# Mutating a minibinder against a glycoside hydrolase family 19 protein

Target sequence: MSPETLASALQISLARATQWADPLSAAMALYDIDSPMRQAAFLAQCGHECGRFVWLREIWGPTPAQRLYEPFTPKSKALGNSQPGDGFRYRGGGLIQITGRYNYRVTGQKIGVDLEGSPDLIIEPSTAALAAAQFWSDRNFNAYADAGAFLTLSRAINLGNPNSAAMPEGMDDRNLLYTSCKQALGI

Starting binder: MLDANSPEGRKISLGFHEELADKFEELETADKEEARKIFKKIDSLLDRMEKLFGGQDLSAGSHPSYRNVPSLKELVKYLKEFILDS

The target was a glycoside hydrolase family 19 catalytic domain-containing protein, and the binder was an 86-residue minibinder. The site centred on a target loop running from G51 to T63. Binder helix 1 lay against target R52, V54 and W55, a long binder loop also reached target W55, and helix 3 covered the target stretch from I59 to P64.

Every structure and binding effect described here was computed rather than measured. Each candidate was made from the best design so far, called the template, and compared with it. Residues belong to the binder unless marked as the target's.

## Around target W55 and P64

The first candidate, E18L/G61T/H63F/Y78H, was expected to be a far weaker binder than the template. E18 had formed a salt bridge with target R16, which leucine cannot do, and G61 had grazed target H48. H63 had rested on target W55 and I59, and Y78 on target T63 and P64. The candidate could not be placed reliably, and no single mutation could be blamed.

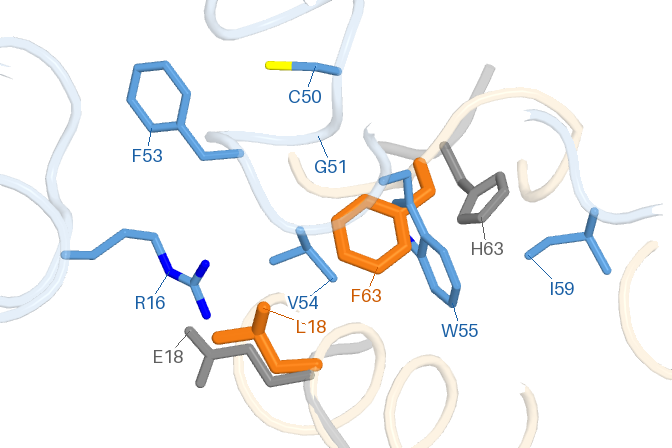
H63F and E18L, laid onto the template's pose, with old side chains in gray, new ones in orange and target residues, including R16, V54, W55 and I59, in blue. Here and below, any dashes link polar atoms that lie close in one sampled model; only those that persist from model to model count as bonds in the text.

With L14W/F24L, computed binding stayed about level, and the template was kept. The larger W14 reached target G51 and V54 as well as R52, while L24 retained the contacts with target W55 and I59. New hydrogen bonds appeared elsewhere, but the added contacts brought no clear benefit.

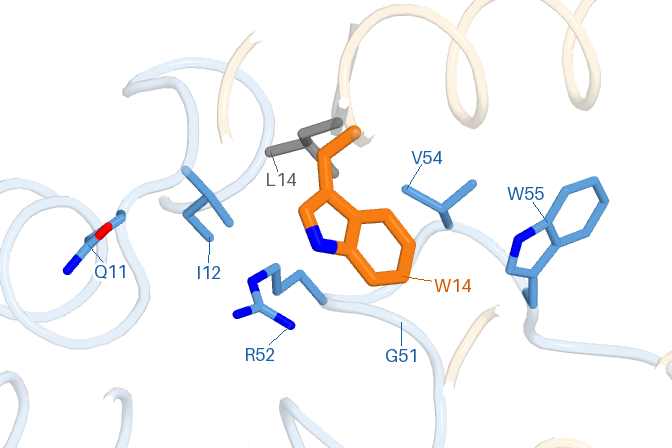
L14W beside target G51, R52, V54 and W55.

F24L/Y78N was far less likely to bind, by the model, and gave no dependable pose. Since F24L had been tolerated alongside L14W, suspicion fell on Y78N. A short, polar asparagine would probably cover target T63 and P64 poorly compared with a tyrosine ring.

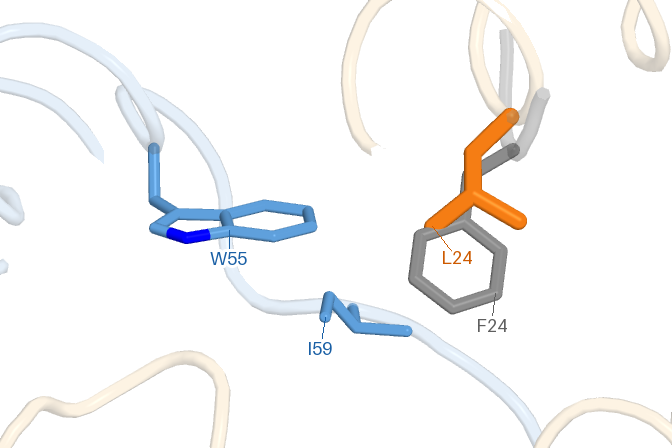
F24L with target W55 and I59.

Computed binding also went down sharply for L20Y/Y78F, whose placement was uncertain. L20 had touched target W55, where tyrosine may have been too bulky. Phenylalanine kept the ring that had faced target T63 and P64 but lacked its hydroxyl. Either change could have been responsible.

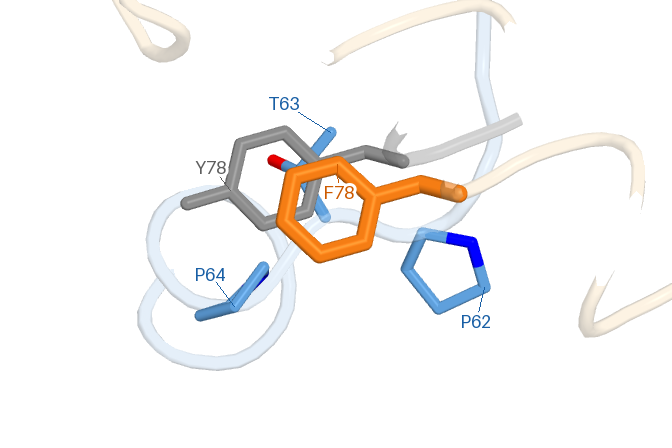
Y78F next to target P62, T63 and P64.

## Helix 3 and the target stretch from I59 to P64

H17F/F82Y was about equal to the template by the score and was not adopted. F17 lay against target W55 as histidine had, and Y82 still covered target G61 and P62. Both positions seemed to accept one ring in place of another.

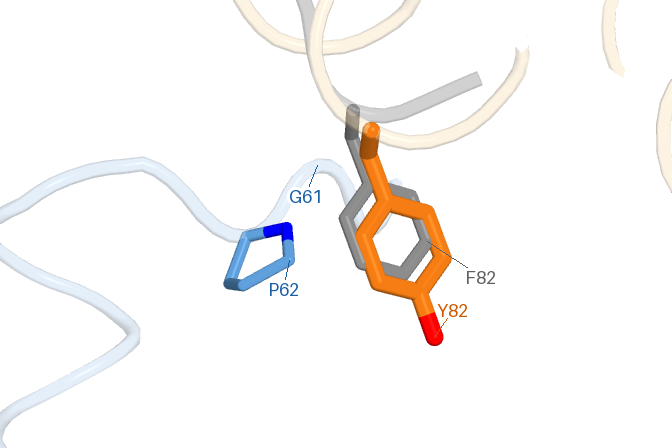
F82Y against target G61 and P62.

S62T/L75M left computed binding essentially unchanged, so the template stayed. The backbone of S62 had hydrogen-bonded to target W55, whereas T62 only brushed target H48. The longer M75 added target T63 to the existing contact with target I59, so a small loss and a small gain may have cancelled.

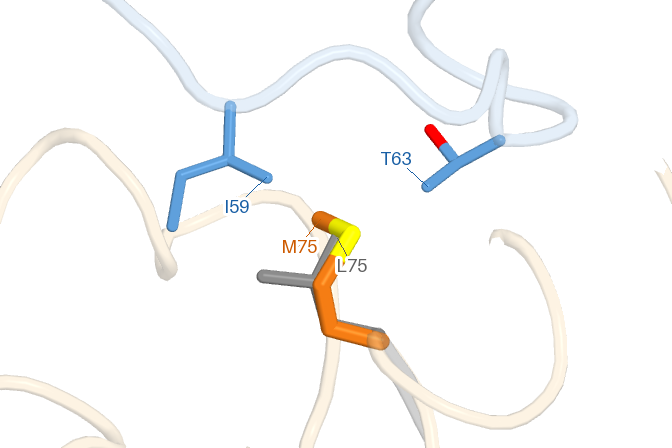
L75M near target I59 and T63.

N68V/Y78I was expected to be a weaker binder. V68 preserved the contact with target A65, but I78 touched only target T63 and lost target P64. Aromatic rings stack well on proline, making that loss a plausible cause.

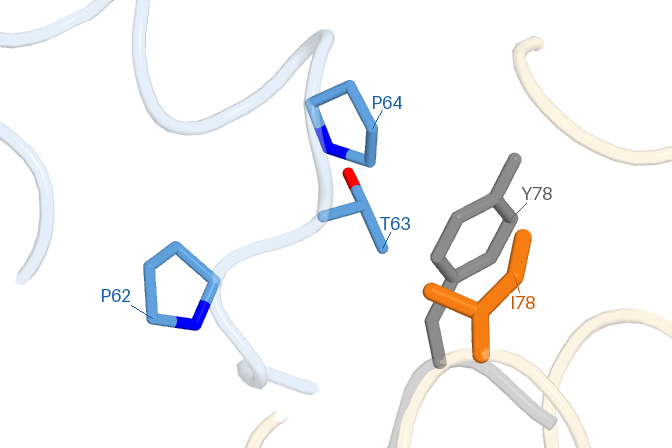
Y78I beside target P62, T63 and P64.

A21T/F82D was far inferior by the score, with no trustworthy bound structure. A21 had sat against target W55, where a branched threonine might not fit. Aspartate put a charge in place of the ring covering target G61 and P62, which offer no opposite charge.

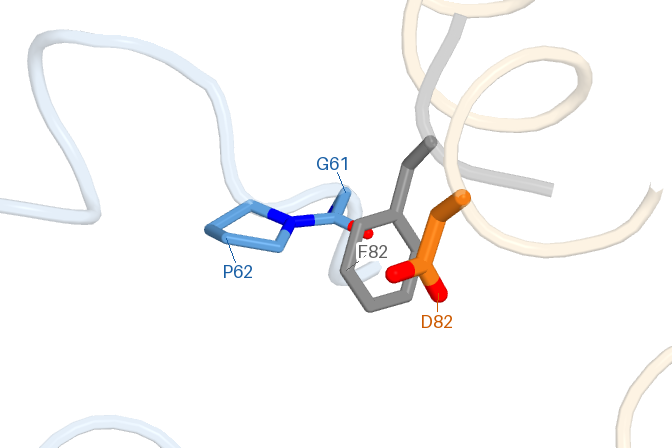
F82D with target G61 and P62.

By the model, A21E/L79F was much less likely to bind. Glutamate brought length and charge to the alanine's spot on target W55, and phenylalanine enlarged a residue that had only skimmed target I59, W60 and G61. Crowding was possible at either position, but no reliable pose emerged to show it.

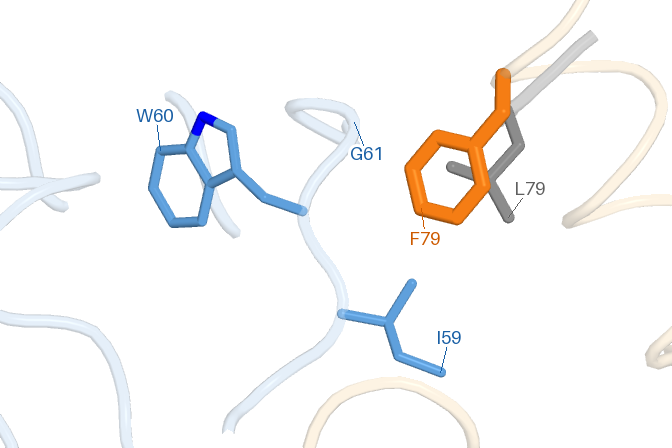
L79F near target I59, W60 and G61.

## Helix 1 and the binder loop, near target R52 and W55

R10G/R67I/N68Y/L75I was about as likely to bind as the template, by the model, and was set aside. Removing the arginines took positive charges away from target R52 and R174, but also cost R10's salt bridge with target D173 and its contact with target L176. Y68 let go of target A65, while I75 touched target T63 as well as I59. The binder shifted, trading several other contacts.

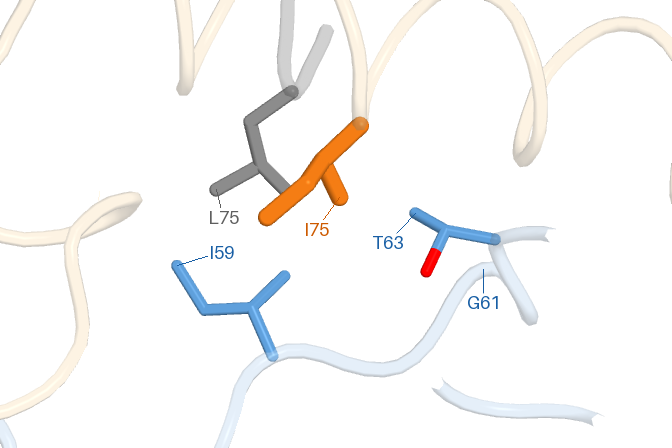
L75I with target I59, G61 and T63.

Computed binding went up with R10A/S59G, which became the template. Neither new residue made a lasting target contact, but A60 now leaned on target R52. Relief of repulsion between R10 and target R52 may have helped in this setting, or glycine may have let the loop settle differently. The two mutations were not tested separately.

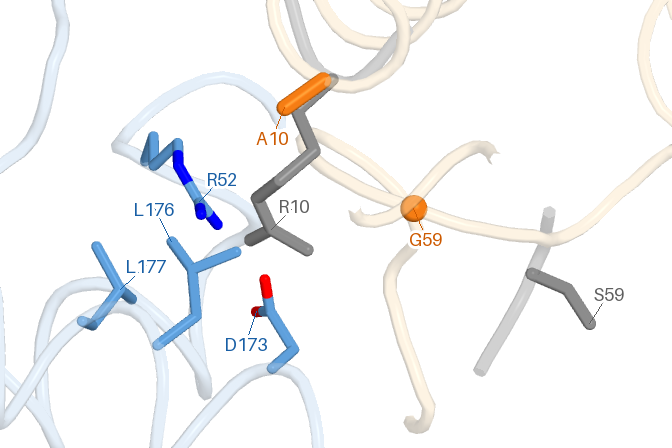
R10A and S59G with target R52, D173, L176 and L177.

L20V/A21V was expected to be a much weaker binder than this new template. The shorter V20 nearly lost target W55, while the bulkier V21 met both target V54 and W55. The binder loop also gave up contacts with target R52, W55 and I59. As with threonine and glutamate, the result suggested that position 21 had little room beyond alanine.

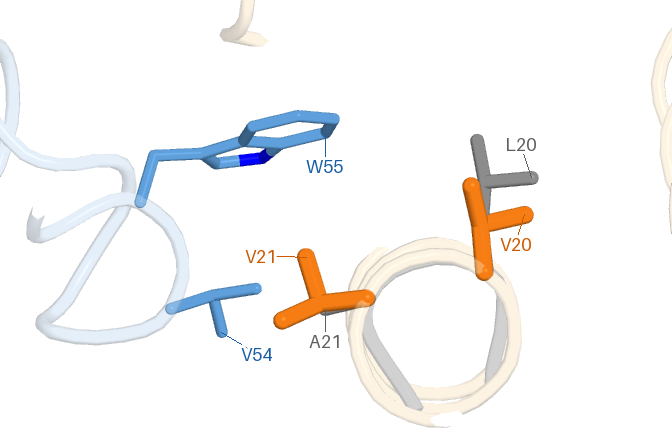
A21V and L20V against target V54 and W55.

H17F/H63A was superior by the score and was carried forward. In the template, H17 had only grazed target V54 and W55, whereas the more hydrophobic F17 pressed against both. A63 lost the histidine's contact with target W55. The binder shifted, with the backbones of G59 and A60 hydrogen-bonding to target R52 and W55, respectively. H17F had earlier been part of a neutral pair, so any benefit from it may have depended on the altered loop.

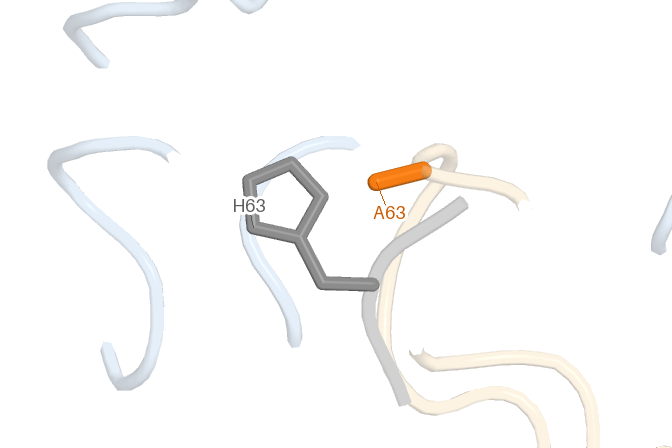
H63A, with the old binder laid onto the new pose and no target residue near enough to draw.

For F17M/A21S/F24Q/S62T, computed binding went far down. M17 made only glancing contact with target V54 and W55. Q24 kept target I59 but lost W55, which S21 still touched. S62 had by now been hydrogen-bonding to target E49, and T62 did not. Both a more polar surface around the target tryptophan and the loss of those bonds could have contributed.

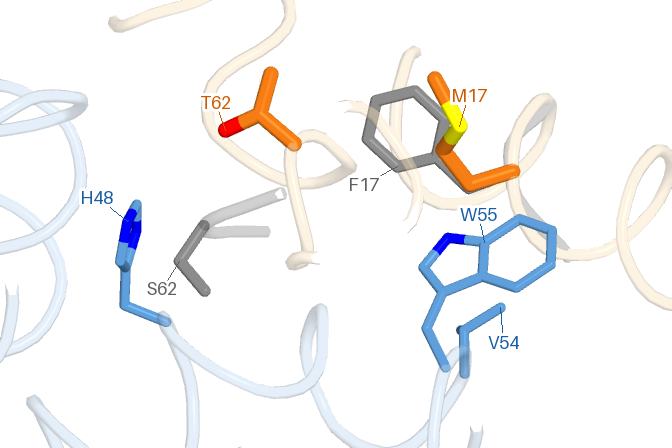
S62T and F17M near target H48, V54 and W55, with the old binder laid onto the new pose.

## The polar contacts around the hydrophobic patch

A10R/A63H/L79Q/F82Y was expected to be a stronger binder and became the template. Where alanine had hardly reached the target, the restored R10 formed a salt bridge with target D173, hydrogen-bonded to target Q11 and lay on target L176. Its backbone also bonded to target R52, although their like charges remained close. H63 returned with a new hydrogen-bond partner, target E58.

On helix 3, Q79 hydrogen-bonded to the backbone of target W60, which a leucine side chain cannot do, and Y82 kept target P62 but not G61. The added polar bonds plausibly explained the gain together. Two of these mutations reversed earlier ones, suggesting that a residue's value depended on the pose around it.

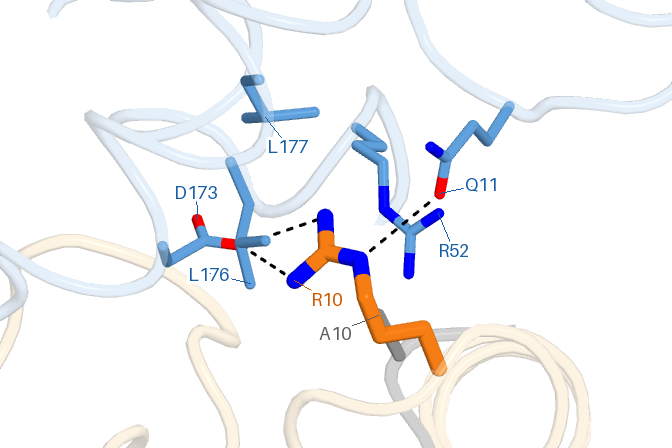
A10R among target Q11, R52, D173 and L176.

R10V/F24K/Y78H/Y82V was far inferior by the score. Valine could not reproduce the arginine's polar network, and K24 put a charged residue against the hydrophobic target W55 and I59. H78 lost target P64, and V82 touched target G61 instead of P62, so both proline contacts went. Any of these changes could have mattered.

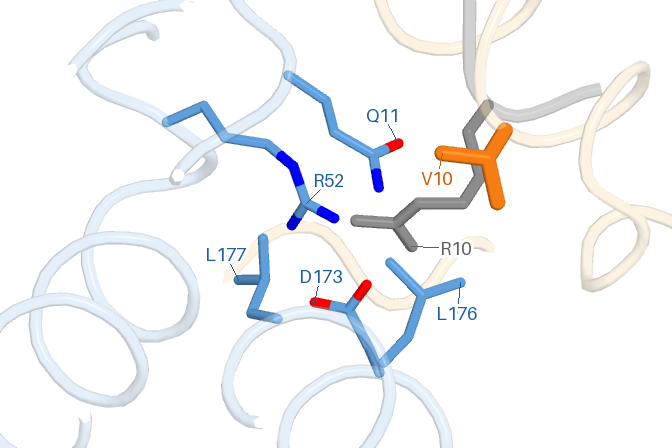
R10V near target Q11, R52, D173 and L176.

N5R/L14G/S62R/Q79W was much less likely to bind, by the model. R62 looked well connected, with a salt bridge to target E49 and hydrogen bonds to the backbone of target I96 and Q97. However, R5 and G14 largely lost hold of target L176 and R52, respectively. W79 spread over target I59, W60 and G61 but lacked the glutamine's hydrogen bond. Those losses, perhaps with glycine destabilizing helix 1, may have outweighed the new contacts.

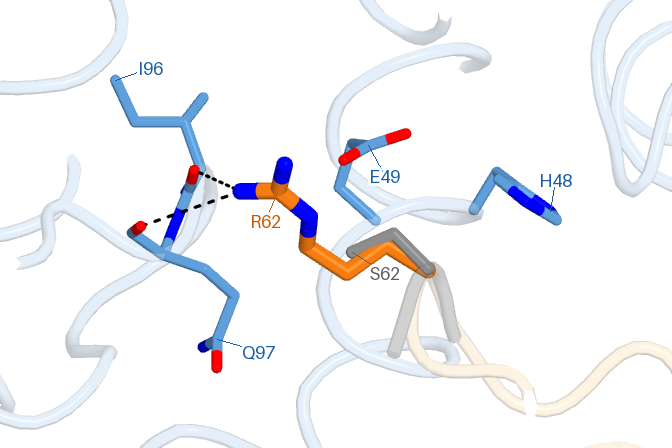
S62R with target H48, E49, I96 and Q97.

## What the target wants from a binder

The best design was the template produced by A10R/A63H/L79Q/F82Y. With positions 10 and 63 restored, it differed from the start by H17F/S59G/L79Q/F82Y. It was expected to be a far stronger binder than the start, and its interface was predicted with confidence.

Final binder: MLDANSPEGRKISLGFFEELADKFEELETADKEEARKIFKKIDSLLDRMEKLFGGQDLGAGSHPSYRNVPSLKELVKYQKEYILDS

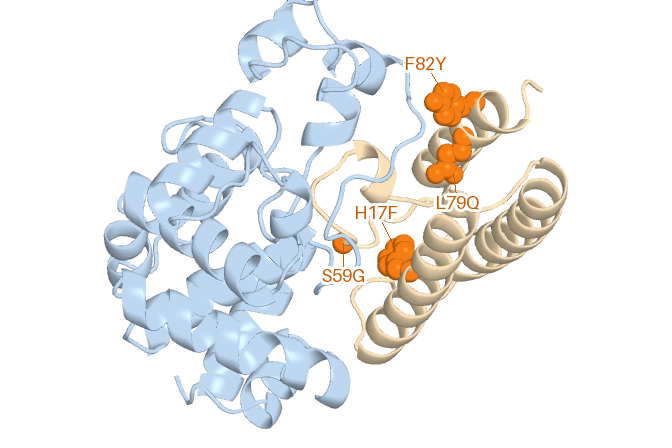
The whole final complex, with the target pale blue, the binder pale orange and side chains that differ from the start as orange spheres.

The predictions favored a hydrophobic face around target V54, W55 and I59, built from F17, L20, A21 and F24 and supported by Y66 and L75. They also favored aromatic rings on the target prolines: tyrosine at 78 for target P64, and tyrosine or phenylalanine at 82 for target P62. Every candidate that replaced L20, A21 or Y78 fared worse, although each carried other mutations too.

Around that core, the favored design had a flexible G59, L14 on target R52, and matched polar partners. S62 paired with target E49, H63 with target E58, and Q79 with the backbone of target W60. E18, R67 and R10 formed salt bridges with target R16, E169 and D173, respectively, though R10, like H63, had been dispensable in earlier templates.

The predictions argued against anything larger than alanine at 21, polar or charged replacements at 24, large aromatics at 79, and non-aromatic residues at 78 or 82. Extra contacts alone did not reliably raise computed binding.